Our target is the ribonuclease P protein component from Halorhodospira halochloris, the protein partner of an RNA-based enzyme that trims precursor tRNAs. The binder is a nanobody, and the site it addresses poses a chemical problem, because two kinds of surface sit side by side. One is greasy: target residues L27, L42, M56, V92, V93 and V95, with prolines P30 and P58 at the edges. The other is strongly basic: R28, R35, R40 and R60, with H61 close by. A binder has to bury oily side chains in the first without leaving the charges of the second unanswered.

Everything here, structures and outcomes alike, is computed rather than measured: each reported effect rests on how a structure prediction model rates the interface. Whether any of these designs binds in a tube is unknown.

Here is the target sequence: MIARTPGKQGFPREARLLRRASYDQLLRNPEYVARVGGLRALVRENHRGHPRLGIMAPKRHLRRAVDRSRVKRLLRESFRTSVPADLGVDVVVGVTRDINSQSNKAVFRQLRQIWQRIQDRSCRSS

And here is the nanobody we start from: QVQLQESGGGLVQAGGSLRLSCTASGRTFDLLAMGWFRQAPGKDREFVAAIDFFLGSTDNAGSVKGRFTISRDNAKNTVYLQMNSLKPEDTAVYYCAAARGIFLRRVSEADYWGQGTQVTVSS

The predicted pose of the binder on its target:
Amino acid sequence: MIARTPGKQGFPREARLLRRASYDQLLRNPEYVARVGGLRALVRENHRGHPRLGIMAPKRHLRRAVDRSRVKRLLRESFRTSVPADLGVDVVVGVTRDINSQSNKAVFRQLRQIWQRIQDRSCRSS
Amino acid sequence: QVQLQESGGGLVQAGGSLRLSCTASGRTFDLLAMGWFRQAPGKDREFVAAIDFFLGSTDNAGSVKGRFTISRDNAKNTVYLQMNSLKPEDTAVYYCAAARGIFLRRVSEADYWGQGTQVTVSS
């Protein structure tokens, strides 16, 4: 039952899109864009053998700090639990409109659609 | 494979206003930014303003900040440049530009260009 060991599906530092240069490269040259509801993802293959996530939740779309924190938490949780740990992509997810009226369940469903489209794109890249 | 068509240029008195439009056609799915550059006689093409199609963020050159406003129609293929408080030094050919990334501030970042529209501001 090694696949259920805590930590393998956590959100470690190496899964975070932290370095400015990697972030800028993705924003300048995305290879794929996924769009579901008020969420958009910019995606680029990395060669690191694991996924990395960045989040952009601007105040103009999510007015209160608690709203931004909720959405960021849902994003990180969905990424941690649903994206294969060996998928070599960098992803930035942006919030493009107010999604506060959506339940956590609805947001998770939209995120699963995004992750599925990213996975499907990686399988067809050859 | 993307065509950009500008409109709205012309002659205006100093202190006046103009509104430029740019419509993208063709394979526009991959566009993530559009904006405006300008070129005065004898000068290099310079950045004026841009808007991204990812989060809707805008960027303006310092020389036009507070006077020019870039905006986008809900139809994603058209952007506008509202130019207020025009000065003679704003006289230039204004070029629409588009990019496949979200940054559009340097000439090298533009993937597509329009043919330009003349703006002339008389004193």

Residues are numbered straight along each chain, not by an antibody numbering scheme.

In the starting model, the binder's second loop, CDR2, does much of the work. F54 lies against target residues R40, L42, M56, V92 and G94, and its neighbor L55 covers M56, P58 and G94. From CDR1, L32 rests on P30. From CDR3, I102 and F103 reach L27, while E109 pairs with R28. There is some friction too: binder arginines R72 and R106 sit near target arginines R40 and R28, like charge facing like.

Each design changes the running best, which for now is the starting nanobody.

## Design 1: L55->F

We change L55->F in CDR2, and the result is a large predicted loss. The running best stays where it is.

Before the change, L55 packs against target residues M56, P58 and G94, and its backbone hydrogen-bonds to R60 and H61. Afterwards the model can't place F55 with any confidence, so there are no new contacts to interpret. Phenylalanine is as oily as leucine, only larger and aromatic, so greasiness alone doesn't account for the drop. The contacts leave the cause open.

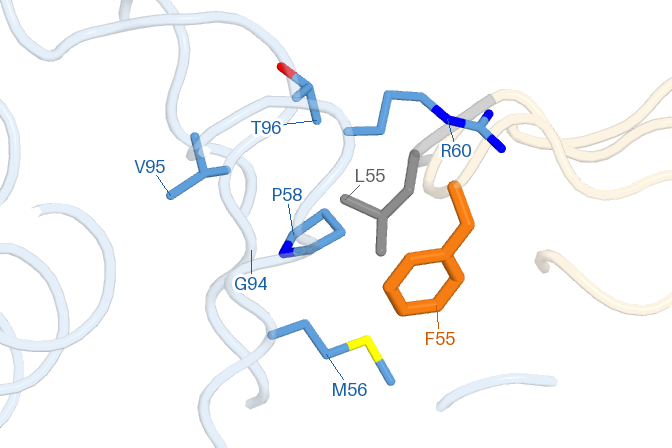
Binder change L55->F near target residues M56, P58, R60 and G94, with the old side chain in gray, the new one in orange and the target's residues in blue. Only one of the repeated predictions is pictured each time, with dashes for its possible hydrogen bonds; the text follows the consensus of the predictions, so the two can differ.

## Design 2: E109->T

Next comes E109->T, in CDR3. It is less likely to bind, by the model, and we don't keep it.

E109 forms a salt bridge with target residue R28. T109 makes no lasting contact with the target at all. The likely reason is charge: threonine is neutral, so it can't pair with the arginine as glutamate does.

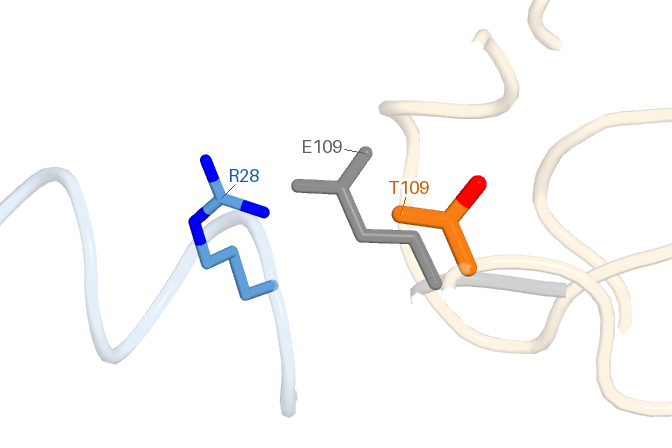
Binder change E109->T beside target residue R28.

## Design 3: E109->D

The same position again, now E109->D. Predicted binding is essentially unchanged, and the running best keeps its glutamate.

Aspartate carries the same negative charge on a side chain one carbon shorter, and the salt bridge with target R28 survives. Elsewhere, L55 picks up a contact with T96. Set beside the threonine version, this suggests that the negative charge matters more here than the exact length of the side chain.

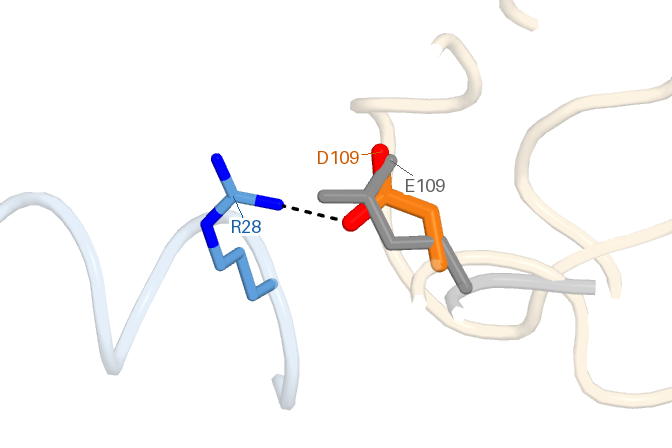
Binder change E109->D beside target residue R28.

## Design 4: G56->W

G56->W puts the largest natural side chain where there was none, in CDR2. The model sees no real difference in binding, so the change isn't carried forward.

G56 only grazes target R60, whereas W56 lies against R40. The surroundings shift as well. L31 now packs on V33, and F53 packs on P30 while its backbone hydrogen-bonds to R35. In exchange, L32 lets go of P30. The awkward closeness of binder R72 to target R40 also disappears. Perhaps the gains and losses simply offset each other; the contacts alone can't settle it.

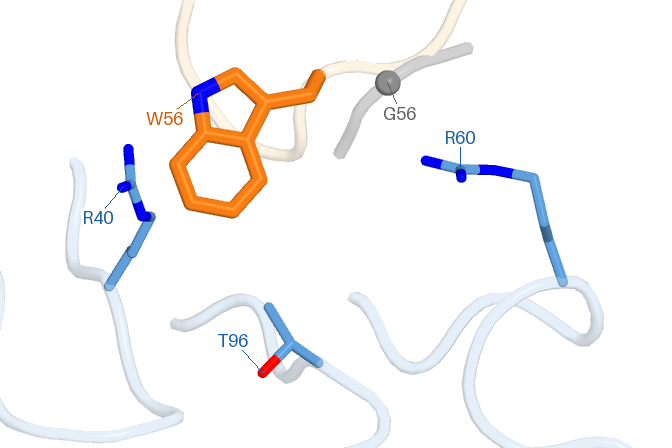
Binder change G56->W near target residues R40 and R60.

## Design 5: I102->S

I102->S, in CDR3, is predicted to destabilize the complex severely. It is dropped.

I102 packs on target L27, and the two residues also hydrogen-bond backbone to backbone. With serine there, the model no longer offers a trustworthy placement. A plausible reading is that serine, small and polar, can't replace the oily surface that isoleucine presents to L27.

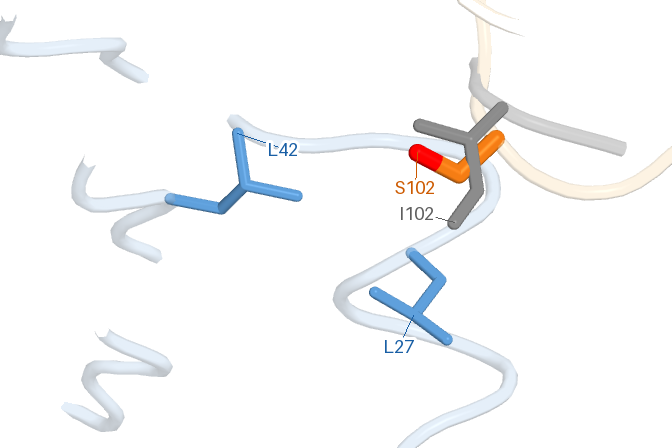
Binder change I102->S near target residues L27 and L42.

## Design 6: I102->V

Now I102->V, at the same position. This one is expected to be a stronger binder, and it becomes the running best.

Valine is one carbon smaller than isoleucine but just as much a hydrocarbon. It keeps both the packing on target L27 and the backbone pairing. Two neighbors add contacts: F54 now reaches L27, and F103 touches D24. We can infer that a slightly slimmer oily side chain lets the surrounding residues settle better, while serine gives up too much of the greasy surface.

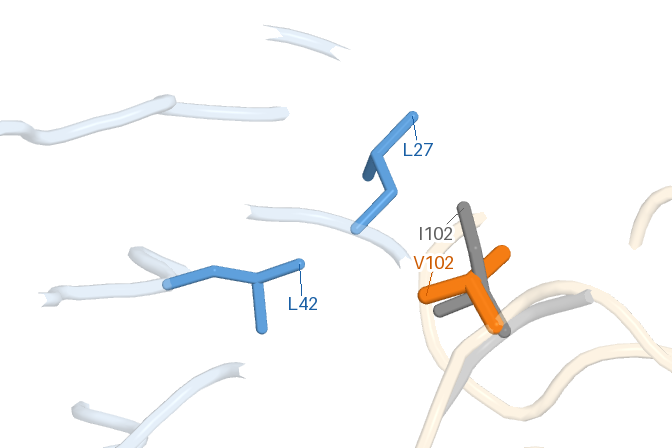
Binder change I102->V near target residues L27 and L42.

## Design 7: G56->S

Back to CDR2, with G56->S on top of V102. The predicted loss is large, and V102 alone remains the running best.

Here the local contacts are little help. Glycine grazes target R60, and so does serine. The visible damage is in CDR1, where L32 loses its packing on P30, V33 and L42. How a small hydroxyl-bearing side chain at position 56 would cause that, the contacts don't show. Bulk is a poor explanation, since tryptophan at this position, tried in the starting background, cost nothing.

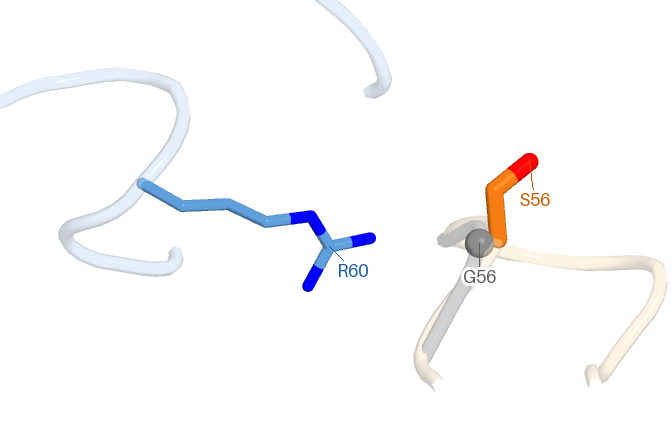
Binder change G56->S beside target residue R60.

## Design 8: F29->Y

F29->Y, in CDR1, brings a predicted gain. The tyrosine is kept, and the running best now carries Y29 and V102.

F29 barely meets target R35; the backbone of Y29 hydrogen-bonds to it. L55 gains packing on H61, while the backbone of F53 loses its hydrogen bond to R40. Tyrosine is phenylalanine plus a hydroxyl, and that added polarity probably suits this mixed edge of the site. Still, the new hydrogen bond listed at this position comes from the backbone, so the hydroxyl's own share is uncertain.

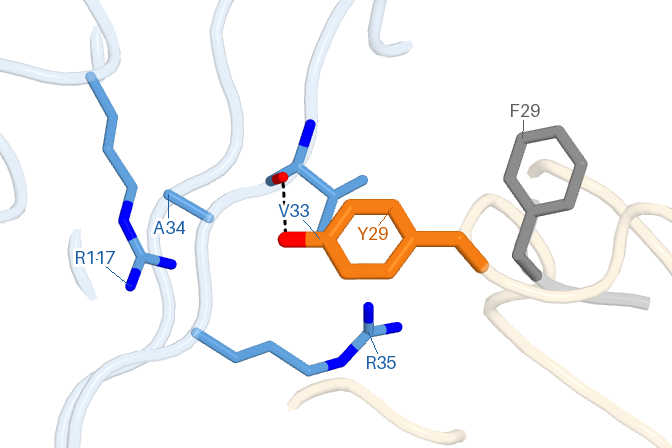
Binder change F29->Y near target residues V33 and R35.

## Design 9: G101->L

In CDR3, beside V102, we try G101->L. By the model it is far less likely to bind, and it goes no further.

G101 lies lightly against target residues L27, R28 and P30. Once leucine takes its place, no dependable placement comes back. Since glycine has no side chain and already sits near the surface, the simplest inference is that there is little room here for a bulky one.

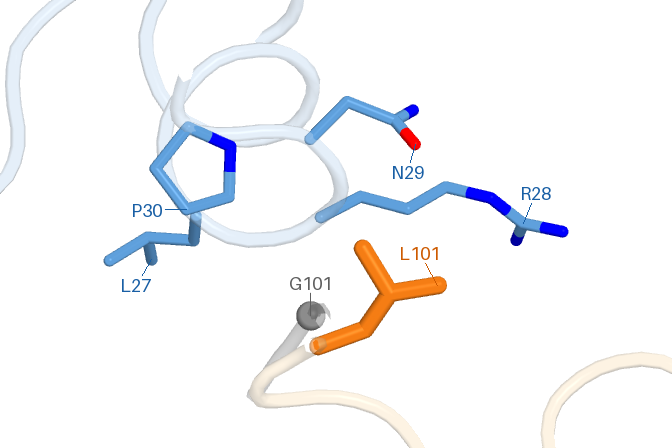
Binder change G101->L near target residues L27, R28 and P30.

## Design 10: S57->G

S57->G, at the far end of CDR2, leaves predicted binding unchanged. The serine stays in the running best.

S57 hydrogen-bonds to target R60, and G57 merely brushes it. So a hydrogen bond disappears and the prediction hardly moves. The inference is that this particular bond contributes little to the modelled complex. A contact in a structure isn't automatically a contact that matters.

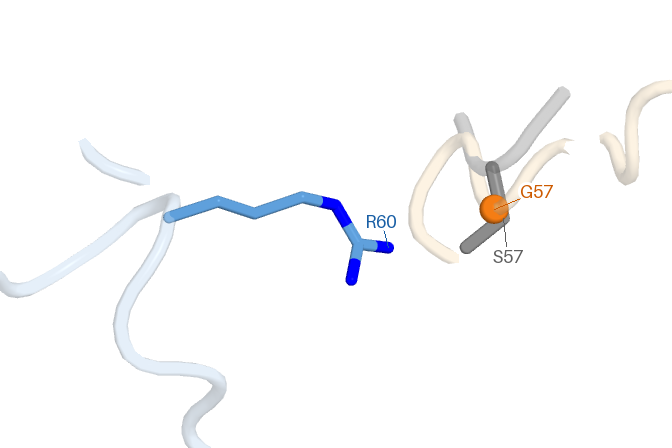
Binder change S57->G beside target residue R60.

## Design 11: F53->D

F53->D swaps an aromatic ring for a negative charge in CDR2. The change is predicted to stabilize the complex, and D53 joins Y29 and V102 in the running best.

F53 only skims target residues R35 and R40. D53 forms salt bridges with both, and its backbone hydrogen-bonds to R40. Nearby, F54 gains V93 while L55 gives up H61. The chemistry reads naturally: between two positive arginines, an acid is likely to be better company than an oily ring.

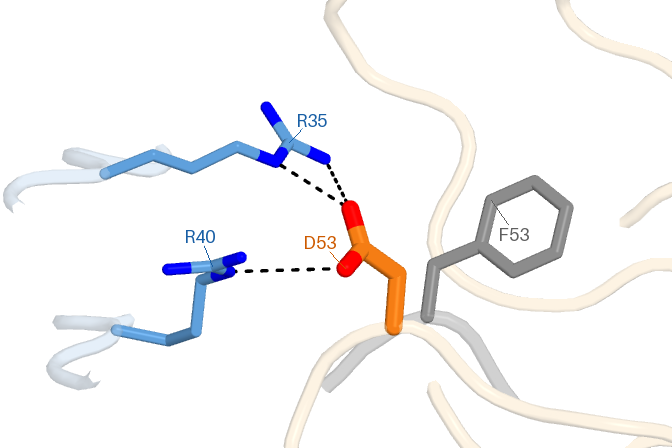
Binder change F53->D near target residues R35 and R40.

## Design 12: L55->G

We return to position 55 with L55->G. The outcome is a large predicted loss, and the leucine stays.

L55 packs on target M56, P58 and G94, with backbone hydrogen bonds to R60 and H61. G55 holds on to none of this in a steady way. Glycine has no side chain to bury, which probably leaves the greasy patch uncovered.

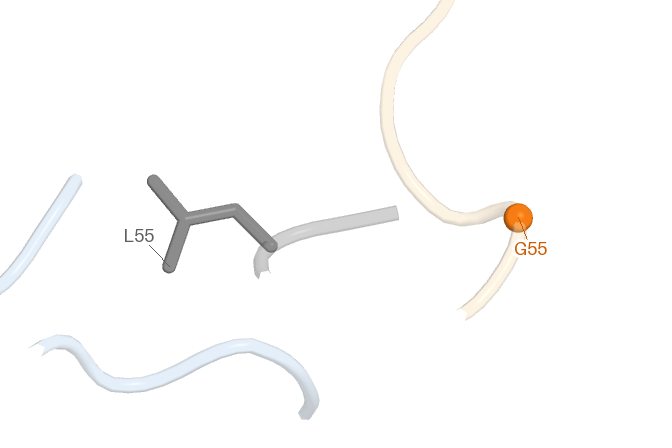
Binder change L55->G, with the old binder laid onto the new pose and no target residue close enough to be drawn.

## Design 13: L55->F

L55->F comes round again, this time in a binder that carries Y29, D53 and V102. Predicted binding is about level with the running best, which keeps L55.

Now F55 has a clear place. It packs on target L27 and M56, and its backbone hydrogen-bonds to H61, though the contacts with P58, G94 and R60 are gone. The ring evidently can be accommodated, so the earlier loss seems to depend on the background. Three changes separate the two backgrounds, and nothing here tells us which of them matters.

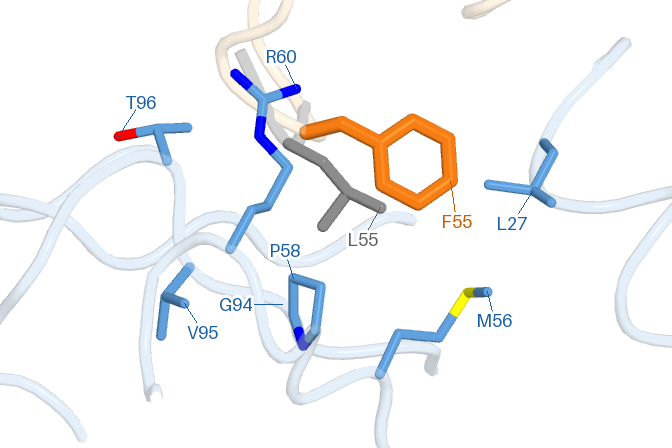
Binder change L55->F, in the background with Y29, D53 and V102, near target residues L27, M56, P58 and G94.

## Design 14: G101->L

G101->L also gets a second hearing, now with D53 present. It is again expected to be a much weaker binder, and it isn't kept.

As before, glycine's light contacts with target L27, R28 and P30 give way to a pose the model can't vouch for. The same inference holds: a bulky side chain seems to be too much here, and the added salt bridges of D53 don't make up for it.

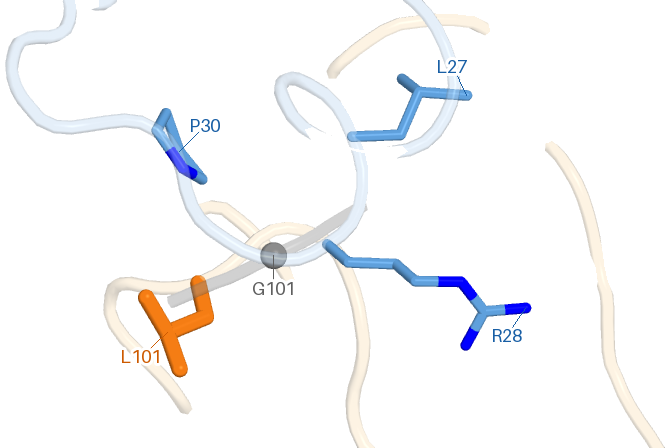
Binder change G101->L, in the background with D53, near target residues L27, R28 and P30.

## Design 15: L32->T

Last, L32->T in CDR1. Predicted binding is sharply reduced, and the running best stands.

L32 packs on target P30, V33 and L42. T32 only brushes V33, L42 and R40. Other contacts go with it: the hydrogen bond from the Y29 side chain to the backbone of V33, the one from the D53 backbone to R40, and the packing of L55 on P58. Threonine is smaller and more polar than leucine, so it likely fills this oily spot poorly.

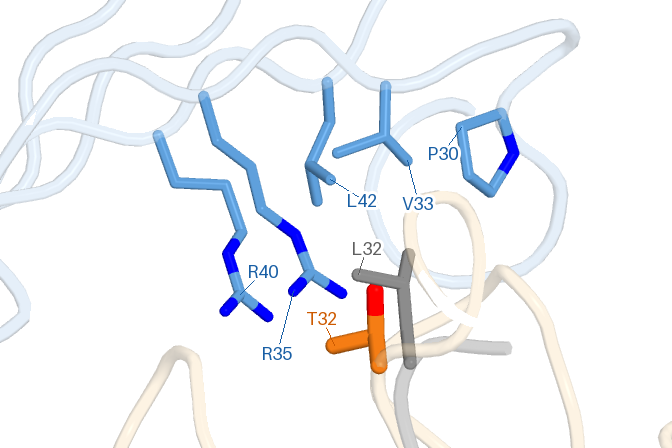
Binder change L32->T near target residues P30, V33, R40 and L42.

## Where we end up

The best design overall is the one with F29->Y, F53->D and I102->V together. Against the starting nanobody it shows a large predicted gain, and the model is confident of its interface.

Its sequence: QVQLQESGGGLVQAGGSLRLSCTASGRTYDLLAMGWFRQAPGKDREFVAAIDDFLGSTDNAGSVKGRFTISRDNAKNTVYLQMNSLKPEDTAVYYCAAARGVFLRRVSEADYWGQGTQVTVSS

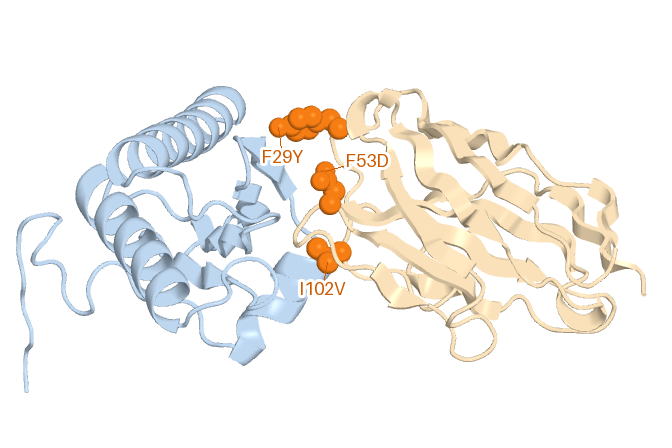
The whole final complex, with the target in pale blue, the binder in pale orange, and the side chains that differ from the start shown as orange spheres.

## What this target wants from a binder

The predictions favor oily side chains over the greasy patch. Position 32 wants leucine rather than threonine. Position 102 wants a branched hydrocarbon, valine ahead of isoleucine, and serine fails there. Position 55 needs a real hydrophobic side chain: leucine is the safe choice, phenylalanine depends on the background, and glycine does badly. F54 covers more of the patch than any other residue, but it was never varied, so its importance is only an inference from its contacts.

Around the patch, the predictions favor negative charge facing the arginines. An acid at 109 answers R28, with glutamate and aspartate about equal, and aspartate at 53 answers R35 and R40. Tyrosine at 29 suits the edge near V33 and R35.

As for what to avoid, keep position 101 as glycine, since leucine fails there twice. Treat position 56 with care: tryptophan is tolerated and serine is not, for reasons the contacts don't reveal. And don't lean on the hydrogen bond from S57 to R60, which the model gives up at no clear cost.